# Side-chain changes in a minibinder against a PdaC domain-containing protein

The starting design was a helical minibinder of 89 residues, modelled against a deacetylase PdaC domain-containing protein from Flavobacteriaceae. All structures and binding outcomes described here were computed, and none was measured.

Target sequence: MIFSCKKDVKLDFEEQNIEQTANAIVEINYPKAKGTKNVAESINSTLENFIANEINMSEDVVKSVTLNEAIKGFDNEFKTFKKDFENVTQQWKASVNAEVIYESSKIICFSVNTYLDTGGAHGNSHVTFLNFDAQTGKLLKQNDLIKTPEDFKKIAEEYFLKEAEPINNGDNLEDYFFGEGFKLPENIGFNENGIILLYNVYEIASYVQGVTEFTIPYAEANPYLKIEQ

Starting design: RKLEKLLEKLLKFISEFFDFRTFKKLFLRTRRLFRFVRKNRDSGGEDREELTEKVRKVAEDLRRAFRNSGEFYEELAELLEKLEEVAAR

This is the structural model for those sequences.
């Protein structure tokens, strides 16, 4: 057994808390990876860049924005906004809360909750799952996770019809997905029970309130995954 | 002026009806249009054709985004029509 698996990736996560109130309010909480250097650095670089872009209020994306630059940029955009409109009563707020929701020898899944309040009746919120290869620290996209997307789509639709709220009859799929039929969500993640499918507000219907979320158990999902749990 | 007030009202409206990604895109495009309107006013307002076209393009983007959401609110439609009317004057 000359080529047995000898390299163990070891990661711990240290909570980072950033709070800055100047013209606007920015609150960022996320787990920073420590341990196996290349893996931890890959995860941290990707996660921190994602968070920075979530609060970026510039239409021109800056590829290498740091968290500090994004925080300053958000604050400056509100400062400019307040200068343009004399009766601004709503202080802008950006809030990002990330956590590790699943960790195995194969996959690390982060849940990232982003909230932006830029005025109006309420803020805007969004959930994102970021799935990392636990051995390399590389971000996995949906086609890195799903082996047979058309077959997986079939079982996902069955679970959607059974478990998703607020639907209570079996023939109202046409009320969802804007008449275009069932689609896999943008966000697919992992928990202890199975694969999480998550639709954000307005993703599948304009009048649906809240997040639509359900889980497919690993026993049923694994045949369709490139990386089985 | 009147156009700027309509754009402010539109900015408040955008956060209520769109998903997070669409909200950000439309909010930023509308902010950019506002800055153009302000700059054009400060320069004496001489390029009315360019102003009208930029307003029409933003309004078109909003109508398409709303149609894709499967919902259409009369309030937004009226706001966009008024925005285009004021820009064309």
């Amino acid at each position: 057994m000359i080529f047995s698996c000898k390299k163990d990736v070891k990661l711990d996560f240290e909570e980072q808390n950033i709070e800055q109130t100047a013209n606007a309010i920015v609150e960022i909480n996320y787990p920073k990876a420590k341990g196996t250097k290349n893996v931890a650095e890959s995860i941290n670089s990707t996660l921190e860049n994602f968070i920075a872009n979530e609060i970026n209020m510039s239409e021109d994306v800056v590829k290498s924005v740091t968290l500090n630059e994004a925080i300053k940029g958000f604050d400056n955009e509100f400062k400019t906004f307040k200068k343009d409109f004399e009766n601004v009563t709503q202080q802008w707020k950006a809030s990002v809360n990330a956590e590790v929701i699943y960790e195995s020898s194969k996959i690390i899944c982060f849940s990232v909750n982003t909230y932006l309040d830029t005025g109006g009746a309420h803020g805007n919120s969004h959930v994102t799952f970021l799935n990392f290869d636990a051995q390399t620290g590389k971000l996995l996209k949906q086609n890195d996770l799903i082996k047979t997307p058309e077959d997986f789509k079939k079982i996902a639709e069955e679970y959607f019809l059974k478990e998703a709220e607020p639907i209570n009859n079996g023939d109202n799929l046409e009320d969802y997905f804007f008449g275009e039929g069932f689609k896999l969500p943008e966000n697919i993640g992992f928990n202890e029970n199975g694969i999480i499918l998550l639709y954000n507000v307005y993703e599948i219907a304009s009048y649906v309130q809240g997040v639509t979320e359900f889980t497919i158990p690993y026993a049923e999902a694994n045949p369709y995954l490139k990386i089985e749990q | 002026r009147k156009l700027e007030k309509l754009l402010e009202k539109l900015l408040k409206f955008i956060s209520e009806f769109f998903d997070f990604r669409t909200f950000k895109k439309l909010f930023l495009r509308t902010r950019r249009l506002f800055r153009f309107v302000r700059k054009n006013r400060d320069s004496g307002g001489e390029d009315r054709e360019e102003l009208t076209e930029k307003v029409r393009k933003v309004a078109e983007d909003l109508r398409r985004a709303f149609r894709n959401s499967g919902e259409f609110y009369e309030e937004l439609a009226e706001l966009l029509e008024k925005l285009e009317e004021v820009a064309a004057r």

The binder's second helix made most of the contacts. Its Phe20, Phe23 and Phe27 lay across a target surface that included the strand residues Leu116 and Asn124, while Lys24 hydrogen-bonded to the target backbone at Asn53, Glu54 and Asn56. Further along, arginines paired with the target's Glu59, Glu77 and Asp84. The first helix met target Phe85 and Ala121.

Each round altered the working design, meaning the best so far, and was compared with it. Changes always refer to binder residues.

## Glu71Arg

Glu71Arg yielded a binder predicted to grip the target about as firmly as the working design. In the fourth helix, the glutamate had made no lasting contact, whereas arginine reached the backbone of target Ser206. This peripheral hydrogen bond brought no evident benefit, and the change was not kept.

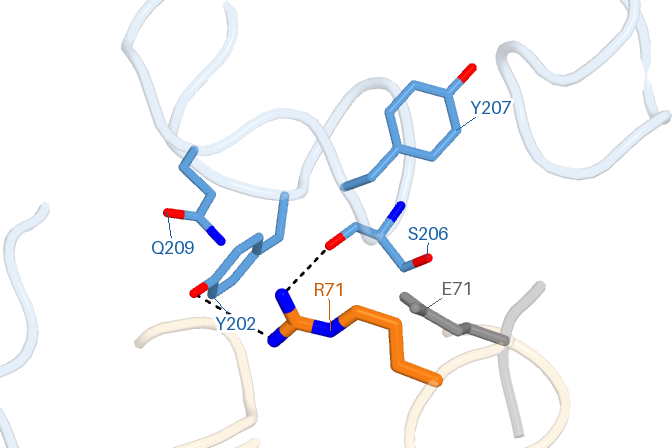
Glu71Arg near target Tyr202, Ser206 and Tyr207, with the old side chain gray, the new one orange and target residues blue. Dashes in these pictures mark polar contacts in a single prediction; a bond that most other predictions lack is treated as absent in the text.

## Phe23Leu and Arg29Lys

Phe23Leu and Arg29Lys, applied together, gave a looser predicted binder and were discarded. Phenylalanine had covered target Leu116, Thr118 and Asn124, but leucine reached only Asn124. Neither residue at position 29 held a target contact, which suggested, without proving, that the cost lay at position 23.

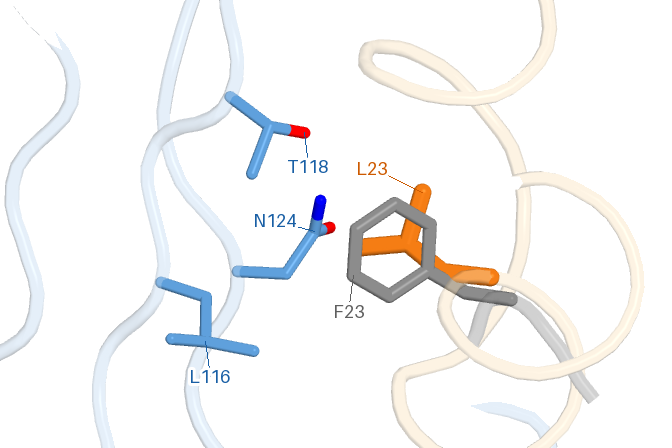
Phe23Leu beside target Leu116, Thr118 and Asn124.

## Phe20Ser

What Phe20Ser produced was much weaker predicted binding, and the variant could not be placed reliably on the target. The ring had rested against target Glu54, Thr114, Leu116, Asn124 and His126. A small, polar serine presumably left that broad surface uncovered, so phenylalanine stayed.

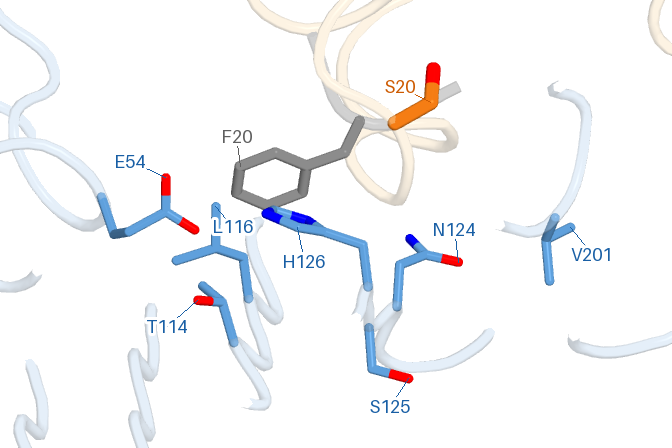
Phe20Ser among target Glu54, Thr114, Leu116, Asn124 and His126.

## Phe23Asp

Phe23Asp yielded a binder expected to grip far less firmly, with no dependable binding geometry, and was rejected. Burying a carboxylate where the ring had met target Leu116 and Thr118 would probably strip it of water without supplying a compensating charge.

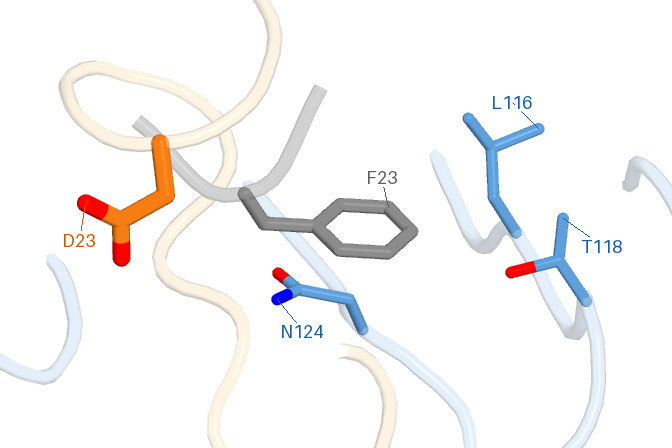
Phe23Asp, overlaid on the earlier design's pose, with target Leu116, Thr118 and Asn124.

## Phe17Tyr and Lys24Glu

Phe17Tyr with Lys24Glu gave a far looser predicted binder whose placement was uncertain, and neither was retained. Phe17, in a loop, had only grazed target Tyr202. Lys24 had donated hydrogen bonds to backbone carbonyls around target Glu54, which glutamate cannot do. The charge reversal was thus the likelier cause, though it was not tested alone.

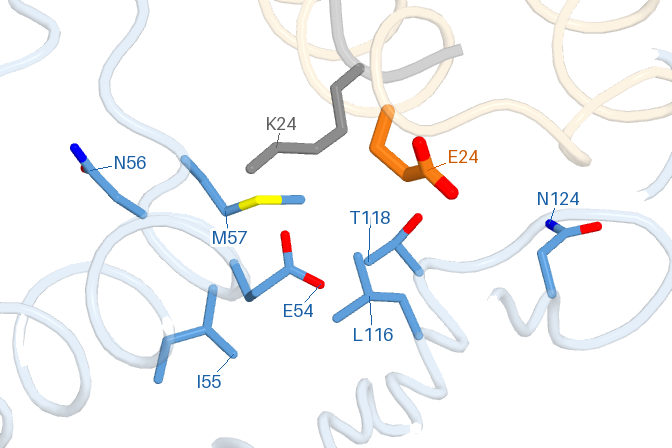
Lys24Glu near target Glu54, Asn56, Met57 and Leu116.

## Phe23Ser and Leu28Asn

Phe23Ser and Leu28Asn left predicted binding essentially unaltered and were not adopted. Serine only brushed target Asn124, and asparagine loosened the leucine's contact with target Met57 and Ser58. Binder Arg31 and Arg35 found new partners, perhaps compensating, but the contacts did not fully explain this tolerance.

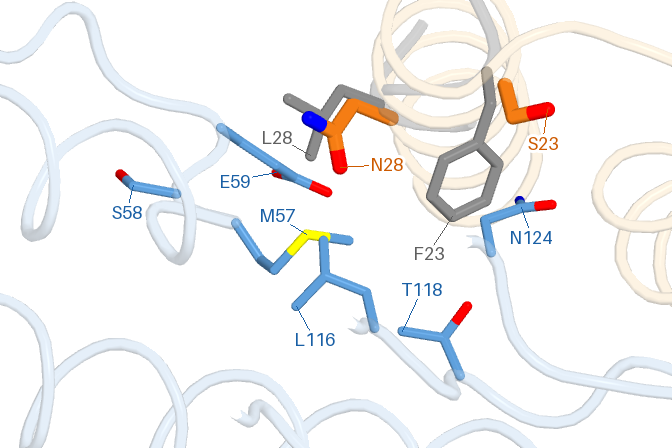
Leu28Asn and Phe23Ser with target Met57, Ser58, Leu116 and Asn124.

## Leu11Met and Arg29Gln

Leu11Met and Arg29Gln yielded a binder predicted to hold the target less firmly, and both were dropped. In the first helix, methionine added target Phe81 to the leucine's contact with Phe85, while position 29 stayed out of contact. Binder Arg31 exchanged target Asp84 for Glu77. None of this clearly accounted for the decline.

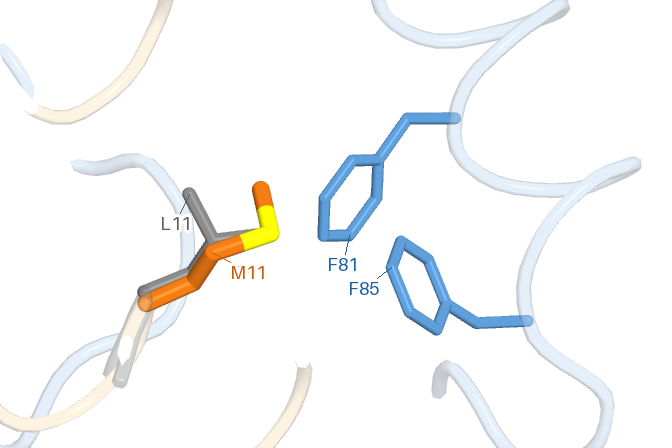
Leu11Met beside target Phe81 and Phe85.

## Arg31His and Leu62Ile

Arg31His and Leu62Ile gave a binder computed to be roughly equivalent to the working design, which stood. Histidine kept the contact with target Phe81, added Thr80 and replaced the salt bridge to Asp84 with a hydrogen bond, suggesting that a full charge was dispensable here. Position 62, in the third helix, remained off the interface.

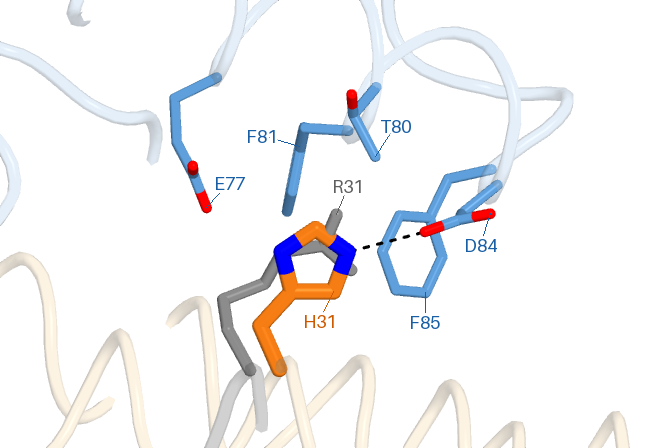
Arg31His with target Thr80, Phe81 and Asp84.

## Lys12His

Lys12His produced weaker predicted binding and was set aside. Histidine lay more closely against target Gly120 than lysine had, but binder Glu16 lost its hydrogen bond to the backbone of target Ala121. That loss may have outweighed the closer fit.

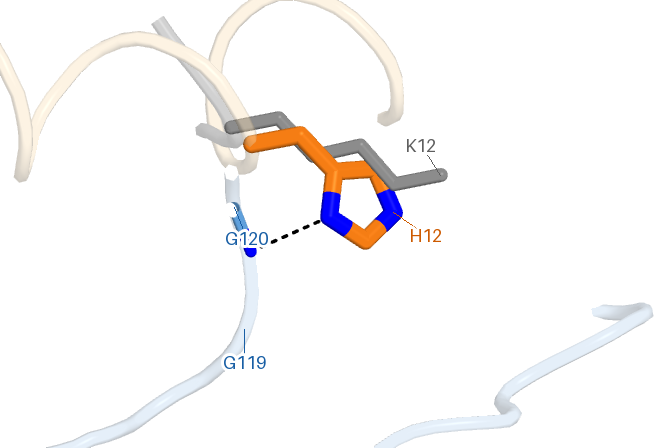
Lys12His beside target Gly119 and Gly120.

## Asp19Trp and Lys25His

Asp19Trp and Lys25His yielded a binder expected to grip much less firmly, without a trustworthy pose, and were abandoned. The loop aspartate had skimmed target Asn124, Val201 and Tyr202, whereas Lys25 had no persistent contact. Tryptophan may have crowded the site or disturbed the start of the second helix, but its effect was not isolated.

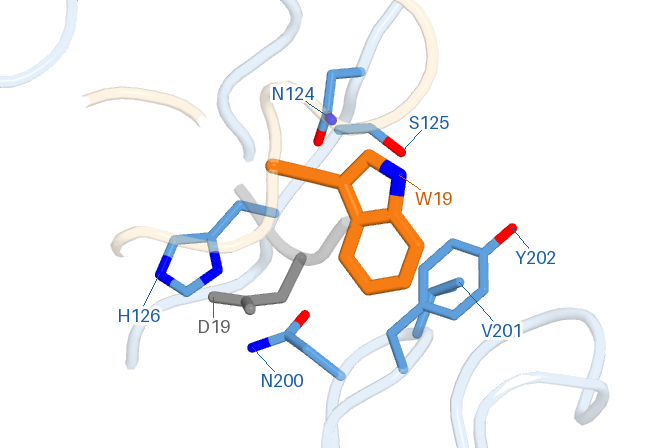
Asp19Trp, overlaid on the earlier design's pose, near target Asn124, Val201 and Tyr202.

## Phe23Asn

Phe23Asn gave a looser predicted binder and was not kept. The short amide maintained none of the ring's contacts, and binder Lys24 also left target Leu116. Lost nonpolar coverage was a plausible cause, although serine had been tolerated here alongside Leu28Asn.

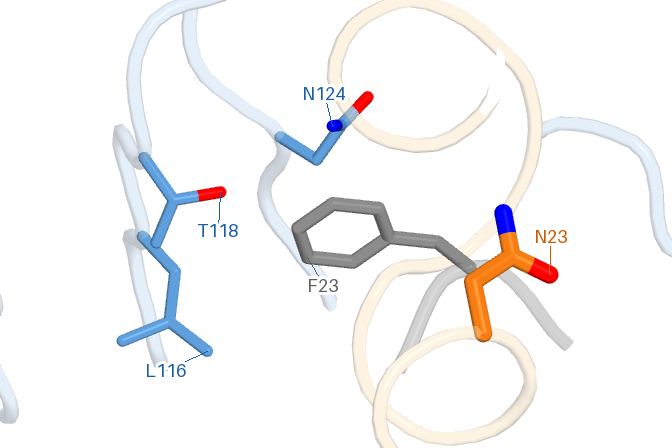
Phe23Asn facing target Leu116, Thr118 and Asn124.

## Phe23Met

What Phe23Met produced was tighter predicted binding, and this variant became the working design. Methionine kept target Leu116 and Asn124 but gave up Thr118, whose backbone now hydrogen-bonded to binder Ser15. Binder Asp19 also settled against target Tyr202. A flexible, unbranched chain may have let neighbouring residues seat better while still reaching Leu116, as leucine had not.

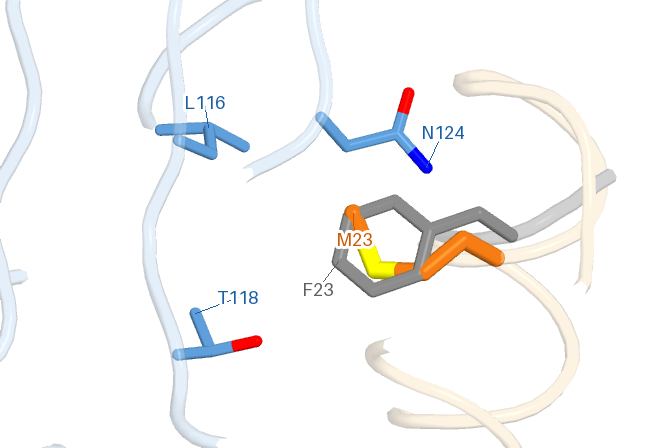
Phe23Met against target Leu116, Thr118 and Asn124.

## Leu28Ala

Leu28Ala yielded a binder predicted to grip more firmly still, and it was carried forward. Leucine had leaned on target Met57 and Ser58, whereas alanine met Glu59. Binder Lys25 and Arg29 also engaged Glu59, the latter through a salt bridge. Removing bulk apparently let this acidic loop residue approach the helix's basic side chains.

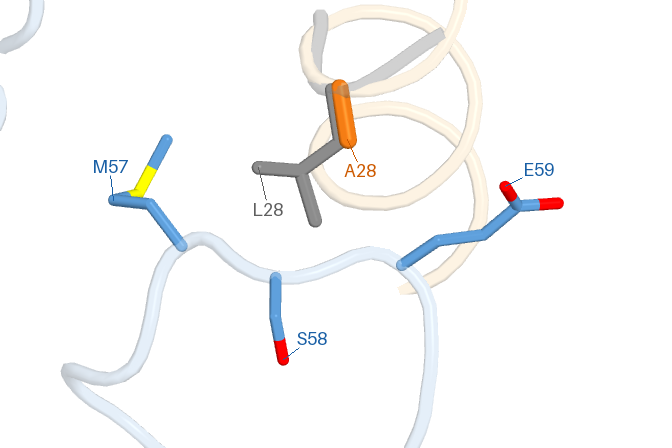
Leu28Ala beside target Met57, Ser58 and Glu59.

## Lys12Tyr and Glu16Asp

Lys12Tyr and Glu16Asp gave a tighter predicted binder, and both entered the working design. Lysine had scarcely reached target Gly119 and Gly120, but tyrosine lay against Phe81 and Gly119. The shorter aspartate kept the hydrogen bond to the backbone of target Ala121 and added one to His122. Glycine-rich loops expose backbone that can suit both flat rings and short acceptors, and the two contributions could not be separated.

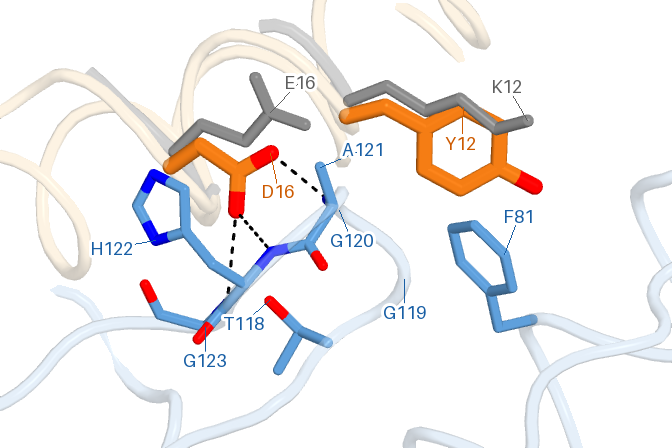
Glu16Asp and Lys12Tyr with target Phe81, Gly119, Gly120, Ala121 and His122.

## Arg35Lys

Arg35Lys left predicted binding much as it was and was not adopted. By this stage the arginine made only a glancing contact with target Glu77, so its loss with lysine presumably cost little.

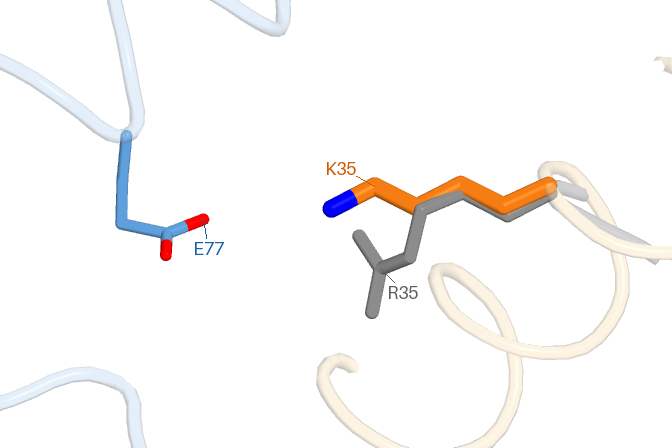
Arg35Lys near target Glu77.

## Ser15Tyr and Ala28Gln

Ser15Tyr and Ala28Gln yielded a binder expected to grip far less firmly, and both were rejected. Tyrosine lay on target Thr118 and Gly119 but lost the serine's hydrogen bond to the Thr118 side chain. Glutamine traded the contact with target Glu59 for a bond to the Met57 backbone. Binder Asp19, Met23 and Lys24 all lost contacts, suggesting that added bulk at either site had shifted the binder.

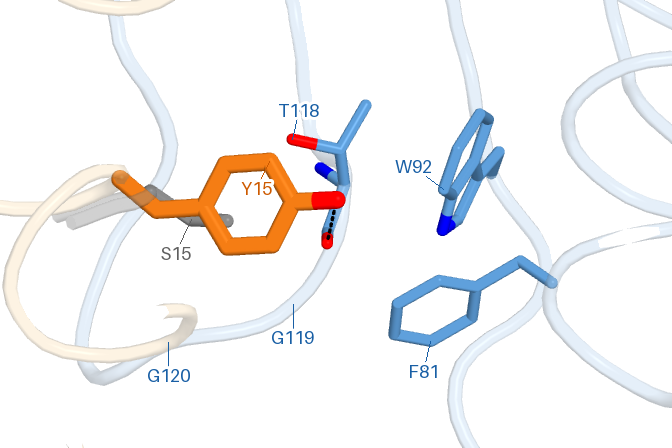
Ser15Tyr with target Phe81, Trp92, Thr118 and Gly119.

## Arg21Asn and Asn68Gln

Arg21Asn and Asn68Gln gave a binder modelled as about equivalent to the working design, which was retained. Asparagine gave up the salt bridge to target Glu54 and just brushed His126, while the loop glutamine reached target Tyr202 as well as Ser206. The effects were either small or mutually offsetting.

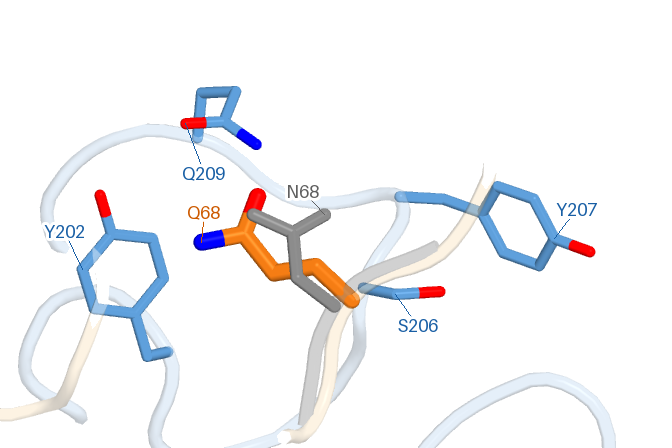
Asn68Gln near target Tyr202, Ser206 and Tyr207.

## Asp16Ile

Asp16Ile produced much weaker predicted binding and was discarded. Isoleucine still touched target Gly120 and His122, but its side chain could not hydrogen-bond to the Ala121 and His122 backbone. Binder Ser15 also lost its bonds to target Thr118 and Asn124, so the acid had probably secured this whole end of the first helix.

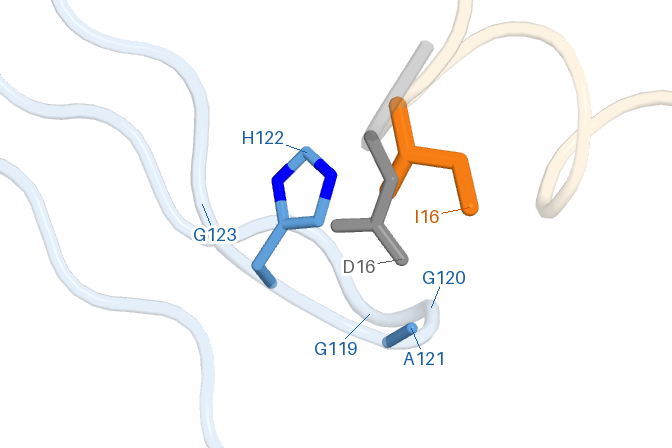
Asp16Ile beside target Gly120, Ala121 and His122.

## The final design and the target's preferences

The best design carried Lys12Tyr, Glu16Asp, Phe23Met and Leu28Ala. It was predicted to bind far better than the starting design, with a confidently modelled interface.

Final design: RKLEKLLEKLLYFISDFFDFRTMKKLFARTRRLFRFVRKNRDSGGEDREELTEKVRKVAEDLRRAFRNSGEFYEELAELLEKLEEVAAR

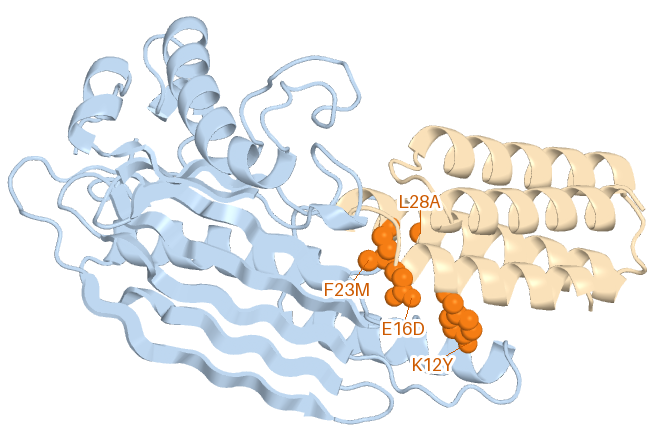
The final complex, with the target pale blue, the binder pale orange and side chains differing from the start as orange spheres.

The predictions favored a large aromatic at binder position 20, over the target's strands, and a flexible, nonpolar methionine at 23, where aspartate was especially costly. At the target's glycine-rich loop they favored a hydrogen-bond acceptor at 16, best as aspartate paired with Tyr12. Alanine at 28 suited the approach of target Glu59. Evidence from paired changes supported keeping lysine at 24, for the target's backbone carbonyls, and small polar residues at 15 and 19. Phe27 and Phe34 contributed packing throughout but were never varied, while positions 21, 31, 35, 68 and 71 tolerated the substitutions tried.

The predictions argued against shrinking Phe20, placing histidine at 12 or making position 16 hydrophobic and, less certainly, against an acid at 24 or added bulk at 15, 19 and 28.